Edits to a minibinder directed at RuvC

The target is the crossover junction endodeoxyribonuclease RuvC from Betaproteobacteria.

Target sequence: MATPLRILGIDPGLRCTGFGCIDVAGRHQVSYVGSGVIKPPTTLSEADRLKSLYASLTELLAHYQPQLAVVERVFVNVNPKSTLSLGQARGVAIAALAATDIEVKELTPLKIKQSIVGTGRADKAQVAHMVCRLLSLPKAPSSDAADALACALAFWHAGSP

Starting minibinder sequence: MSKEERIRERRREANELFEEFERTKGESLEERERLFKKMGKVLKKYMKEVDEKEVVEDFGFDPKDSPESRAVKLILLRRYVDDIEKILRSQ

The two are predicted to dock like this:
């Protein structure tokens, strides 16, 4: 009997960080463990929102105890302010992971979409739909949680021999 | 009741609920649902004290959530209560 590998996917963002956790065994067994979002209150200072994100991720890691985490890679976009805050949130997420013995992997949005939907041009609704199908979920999680689950699923799918 | 008195009362309520969760571990679905709803009520009291609208809608207290999903929501709710209290004390 194969011991399942627990993968935590993370979709970083200062306003909203998505997380999604799955258990996988080989090429054909995947099960949903949990998902959700971290949304530090917007009335906190930027520093306190980053601290809250770090604290939340630390508690989630202690709860899930994943062997592997997959973080979505950030690309520069047309809005410099959102790119900067995304980089800050991503850095905090990686720091929380690095403070433990969790192996950290990175996937681009293009790679995630290609792996999950079969095209890098997939929209969020198509990604969420495939996440629900692959995990047999009766109801779509929030967009950010679905993106985080897709991150974990894409790694499992791409990494399976 | 002054702002400080309201804050202390809501923190006391939250602490009592977290202690109840530890005492019972939320073993039955009914007990977990009851505690989840009580914590949601404490959250709403805090939100009346700040201009923060998004978190209540996103916490979604759904009795159909898996046990793992509910446990994570309680972890995040505890964090949110701490964060809101920090905001209130800084005002």
């Amino acid at each position: 009997m194969a011991t399942p590998l627990r993968i935590l996917g993370i979709d970083p963002g200062l306003r909203c960080t998505g997380f999604g956790c799955i258990d996988v065994a080989g090429r054909h067994q995947v099960s949903y463990v949990g998902s959700g979002v971290i949304k530090p209150p917007t009335t906190l200072s930027e520093a306190d929102r980053l601290k809250s994100l770090y604290a939340s991720l630390t508690e989630l890691l202690a709860h899930y105890q994943p062997q592997l985490a997959v973080v979505e890679r950030v690309f520069v976009n047309v809005n410099p302010k959102s790119t900067l805050s995304l980089g800050q949130a991503r850095g905090v997420a990686i720091a929380a992971l690095a403070a433990t013995d969790i192996e950290v992997k990175e996937l681009t949005p293009l790679k995630i979409k290609q792996s999950i939907v079969g095209t890098g041009r997939a929209d969020k609704a198509q990604v969420a739909h495939m996440v629900c199908r692959l995990l047999s979920l009766p109801k779509a999680p929030s967009s950010d949680a679905a993106d985080a689950l897709a991150c974990a699923l894409a790694f499992w799918h791409a990494g399976s021999p | 009741m002054s702002k400080e008195e309201r804050i202390r009362e809501r923190r006391r309520e939250a602490n009592e609920l977290f202690e109840e969760f530890e005492r019972t571990k939320g073993e039955s679905l009914e007990e977990r649902e009851r505690l989840f709803k009580k914590m949601g009520k404490v959250l709403k009291k805090y939100m009346k004290e700040v201009d923060e609208k998004e978190v209540v809608e996103d916490f979604g207290f759904d009795p159909k959530d898996s046990p793992e999903s509910r446990a994570v929501k309680l972890i995040l709710l505890r964090r949110y209560v701490d964060d809101i209290e920090k905001i209130l004390r800084s005002q």

Nothing here is tested at the bench; all structures and effects on binding are model predictions.

1. The edit I87L is predicted to be strongly deleterious. In the starting design, I87 in the binder's helix 4 rests against target loop residues P41, T43 and L44; with leucine, the model cannot place the binder with confidence. The two side chains are equally large but branch at different carbons, so shape may matter more here than hydrophobicity alone.

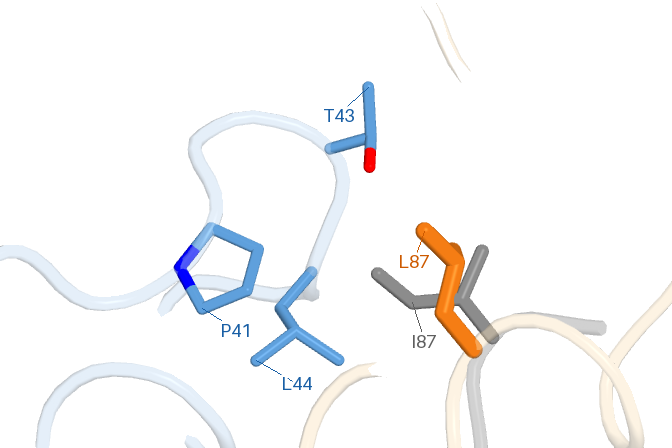
Binder edit I87L beside target P41, T43 and L44, with the old side chain gray, the new one orange and target residues blue. Dashes in these pictures mark polar contacts in a single prediction; the description keeps to bonds found in a majority of the models.

2. The pair E52D and L76I is far inferior to the starting design by the score. Binder E52, in helix 3, touches target P41 and hydrogen-bonds to T42, while L76, in helix 4, meets target F19. The variant has no reliable binding mode. Aspartate's shorter reach or isoleucine's branch near the backbone could be responsible, but the two cannot be separated.

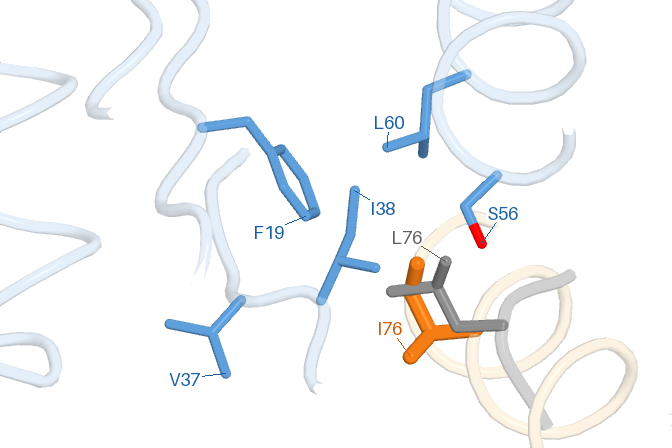
Binder edit L76I with target F19, V37, I38, S56 and L60.

3. Together, D51K and R79A are predicted to be severely damaging. Binder D51 lies in a loop without lasting target contact, whereas R79, in helix 4, lies against target A55 and forms a salt bridge with E59. The variant's placement is uncertain. Alanine cannot make that bridge, which is a plausible cause, although the charge reversal at 51 may contribute.

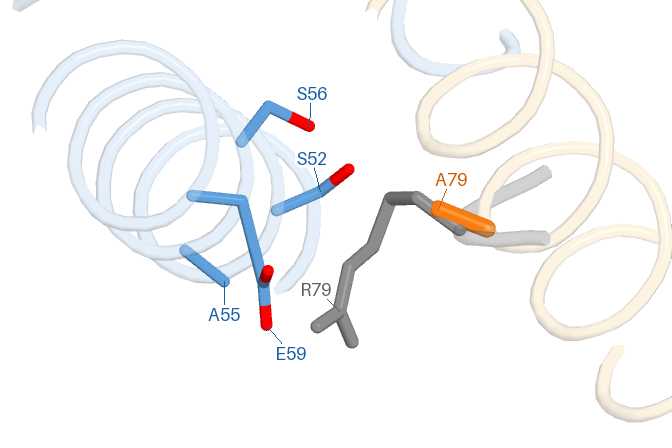
Binder edit R79A with target S52, A55, S56 and E59.

4. Combining D58S with K86L is predicted to be highly deleterious. Binder D58, in helix 3, pairs with target K39, and K86, in helix 4, pairs with target D48 despite the nearby positive charge of K51. Neither replacement is charged, and no dependable complex emerges. Removing two salt bridges probably explains this, though the share of each is unknown.

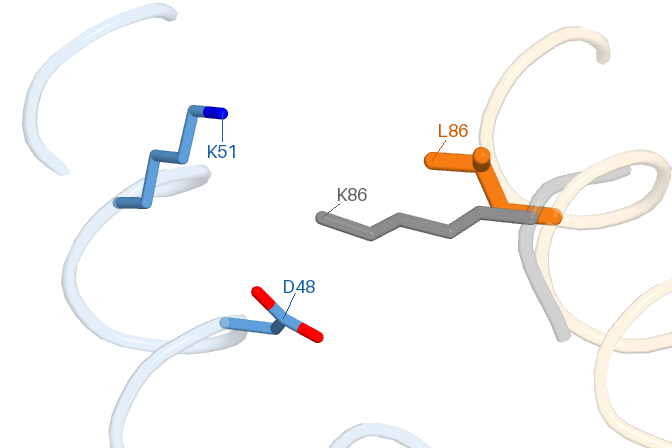
Binder edit K86L near target D48 and K51, with the variant overlaid on the earlier design's pose.

5. With E27K alone, the design is far inferior by the score. This binder loop residue has no persistent contact with the target, yet reversing its charge leaves the docking uncertain. The contacts offer no explanation. The starting design remains the best so far.

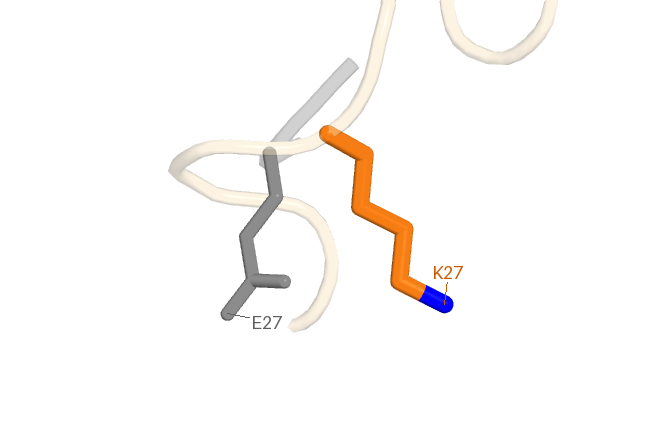
Binder edit E27K, overlaid on the earlier design's pose, with no target residue near enough to draw.

6. The pair R6K and S69N is predicted to be beneficial. Binder position 6, in helix 1, stays out of contact. In helix 4, S69 has no steady partner, but N69 lies against target G34 and hydrogen-bonds to the S35 backbone and to Y64. Binder D58 also gains contact with target V37, S66 bonds to the target's V33 backbone, and E68 pairs with the target's R6, while binder E52 leaves P41. The longer amide reaching a target strand is the likelier cause, though it is not isolated. Both edits are carried forward.

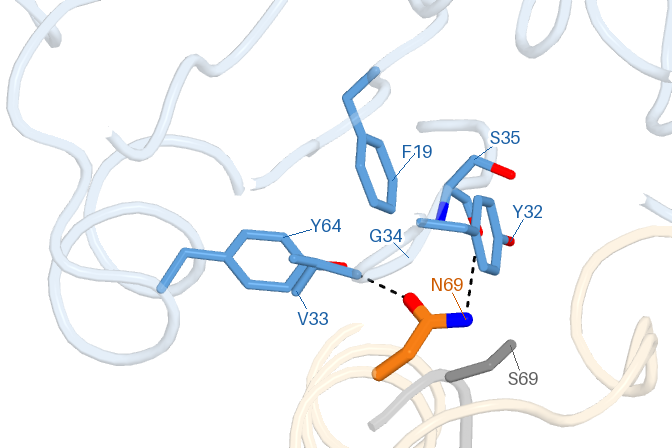
Binder edit S69N with target F19, Y32, V33, G34, S35 and Y64.

7. Against this new best design, I87L with S90R is predicted to be very damaging. Binder R90, in helix 4, forms a salt bridge with target D48 that serine lacks. However, L87 keeps only T43 and L44, losing P41, and binder K86 stops packing against D48. The added bridge appears not to compensate, perhaps because R90 and K86 compete for one carboxylate.

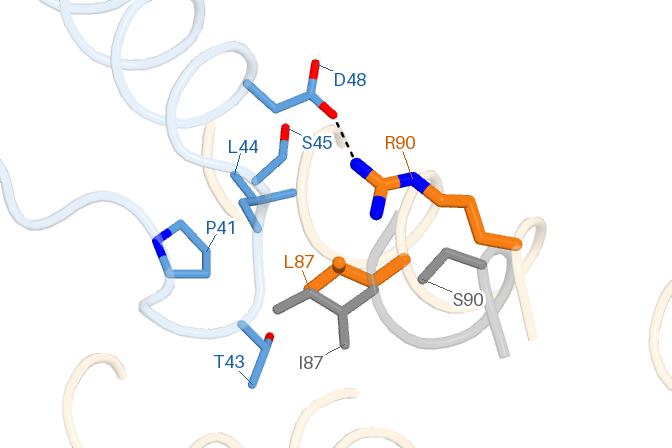
Binder edits I87L and S90R with target P41, T43, L44, S45 and D48.

8. R79F is inferior by the score to the best design so far. Binder R79 lies along target S52 and A55 and pairs with E59. Phenylalanine covers A55, S56 and E59 but cannot form the salt bridge, and binder K86 again loses its packing with D48. This partly polar helix face seems to suit a long, positive side chain better than an aromatic ring.

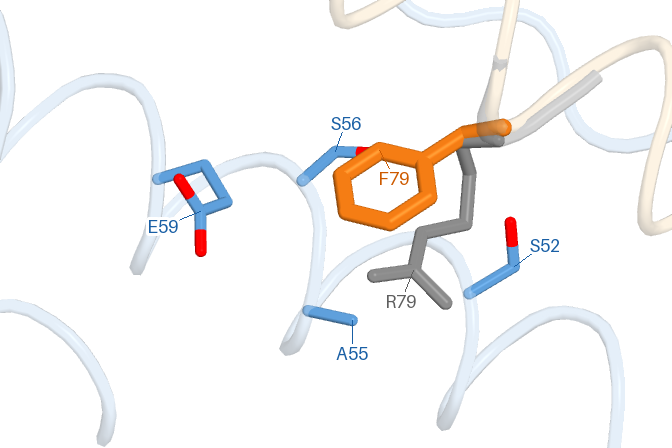
Binder edit R79F with target S52, A55, S56 and E59.

9. Applied alone to the best design so far, I87L is predicted to be strongly deleterious. Of isoleucine's three target partners, leucine retains only T43, and binder L76 loses contact with target I38. As in variant 1, the edit is isolated, which supports the inference that isoleucine's shape fits this loop better.

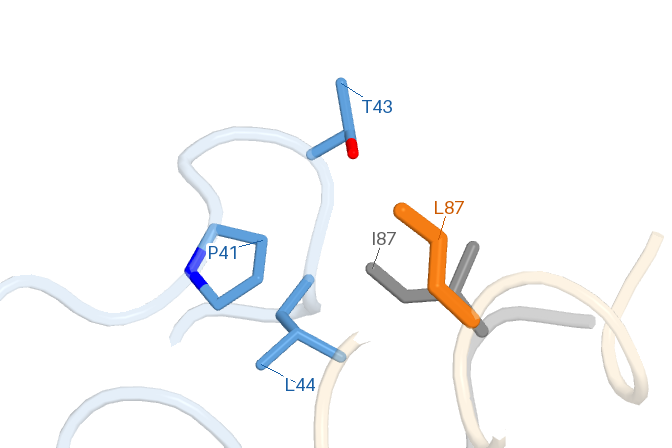
Binder edit I87L with target P41, T43 and L44.

10. F59Y combined with I87L is predicted to be damaging, though less so than I87L alone. Binder F59, in helix 3, makes no steady contact, and tyrosine only grazes target K39. L87 holds T43 and L44 but again misses P41. Tyrosine may soften the loss, although its faint contact hardly explains how. Neither edit is kept.

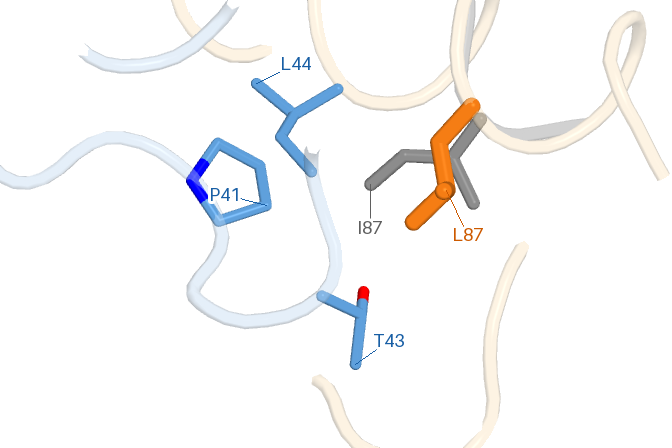
Binder edit I87L with target P41, T43 and L44.

11. F61Y is predicted to be advantageous. In the binder loop preceding helix 4, F61 has no lasting target contact, whereas Y61 settles against target K139, A140 and P141. Binder P63 gains contact with target Y32, although N69 loses its hydrogen bond to target Y64. A more polar ring may sit more comfortably at this edge of the interface and help position the loop. This variant becomes the best design so far.

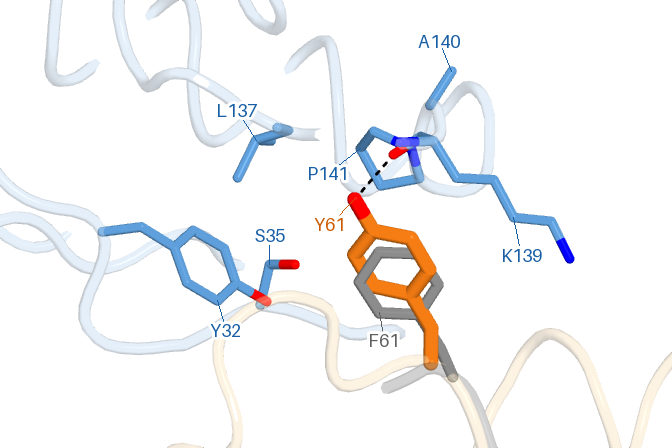
Binder edit F61Y with target Y32, S35, L137, K139, A140 and P141.

12. By the score, the pair L29Q and E68A is far inferior. Binder L29, in helix 2, only brushes target K139, and glutamine loses even that. Binder E68, in helix 4, pairs with target R6 and lies against V33 and Y64; alanine makes only faint contact with V33 and H63. Further along, binder V72 leaves target H63 and R79 loses its bridge to E59. Truncating E68 plausibly unsettles the helix's placement, but L29Q cannot be excluded.

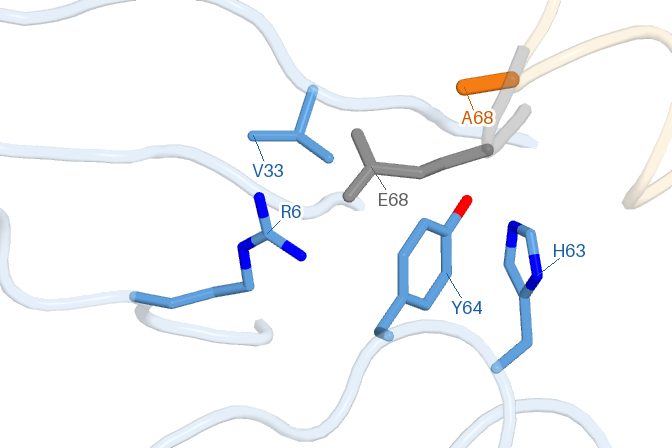
Binder edit E68A with target R6, V33, H63 and Y64.

13. E33Y together with Y61H is superior by the score. Binder position 33, in helix 2, has no steady target contact with either residue. H61 gives up most of tyrosine's packing and just reaches target K139, while binder D62 gains a hydrogen bond to target Y32. Extensive packing at 61 thus seems dispensable, and a polar ring may instead help by shaping the loop. Neither edit can be credited alone, and both are carried forward.

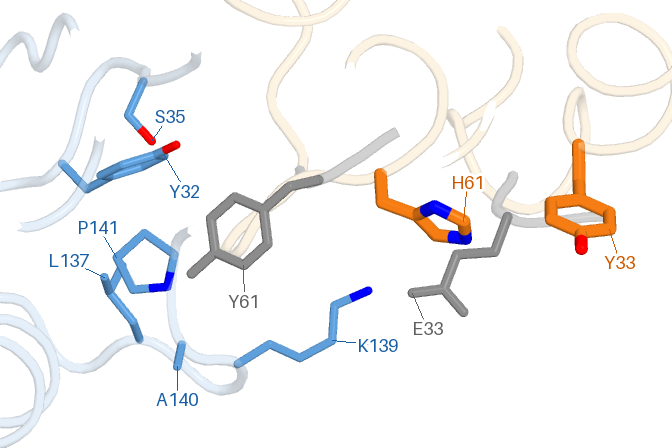
Binder edits Y61H and E33Y, with target Y32, S35, L137, K139, A140 and P141.

14. D58K is predicted to be severely deleterious. Binder D58 lies against target V37 and K39 and forms a salt bridge with the latter; lysine scarcely reaches either. Binder E54 also loses its bridge to K39, D62 its bond to target Y32, and P63 its backbone bond to target K139. Binder I75 gains contact with target L60. Repulsion between the two lysines probably displaces helix 3 and the following loop.

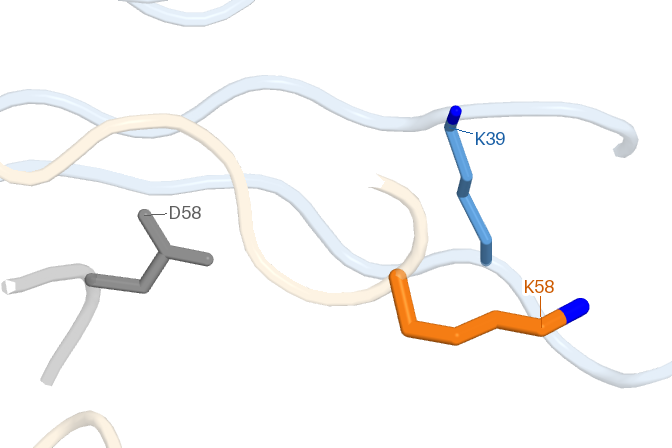
Binder edit D58K near target K39, with the old binder overlaid on the new pose.

15. N69H is predicted to be highly damaging. In the best design so far, binder N69 sits against target G34 and hydrogen-bonds to both the S35 backbone and Y64. With histidine, no trustworthy complex is obtained. The ring may be too bulky or wrongly oriented for a site that serine does not engage and asparagine fits. The edit is discarded.

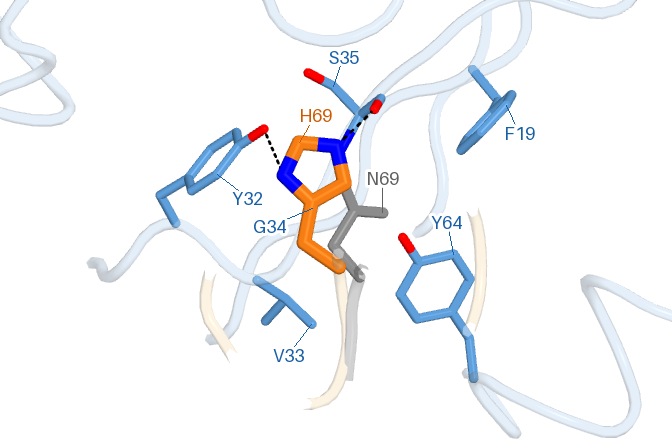
Binder edit N69H with target F19, Y32, V33, G34, S35 and Y64.

The best design overall is variant 13, which differs from the start by R6K, E33Y, F61H and S69N. It is far superior to the starting design by the score, and its interface is predicted with confidence.

Final sequence: MSKEEKIRERRREANELFEEFERTKGESLEERYRLFKKMGKVLKKYMKEVDEKEVVEDFGHDPKDSPENRAVKLILLRRYVDDIEKILRSQ

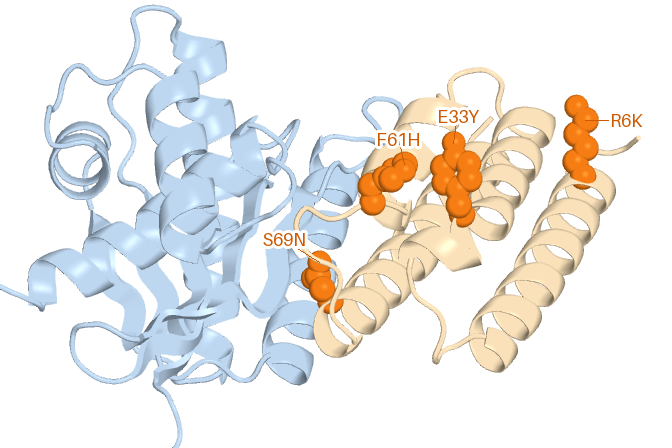
The final complex, with the target pale blue, the binder pale orange and side chains that differ from the start as orange spheres.

The predictions favor a binder whose helix 4 carries most of the interface. Its hydrophobic center, V72 and L76, covers target F19 and L60, with I75 against target E59 and H63. Near one end, isoleucine at 87 fits target P41, T43 and L44, supported by Y80 and by D83, which hydrogen-bonds to target S52. Near the other, asparagine at 69 bonds to the target's S35 backbone and Y64. Binder loop residues D62, P63 and K64 engage target Y32 and the L137–P141 loop, and the better designs have a polar ring at 61.

Around this center, the predictions favor complementary charges: acidic residues at binder 54 and 58 for target K39 and at 68 for target R6, and basic residues at 79 for target E59 and at 86 for target D48. The evidence for 68 and 86 comes only from paired edits, and 54 is never varied. Isolated edits argue against leucine at 87, histidine at 69, phenylalanine at 79, lysine at 58 and, in the starting design, lysine at 27. Extra contacts alone do not ensure better predicted binding, particularly when they come at the cost of a salt bridge or a closely fitted side chain.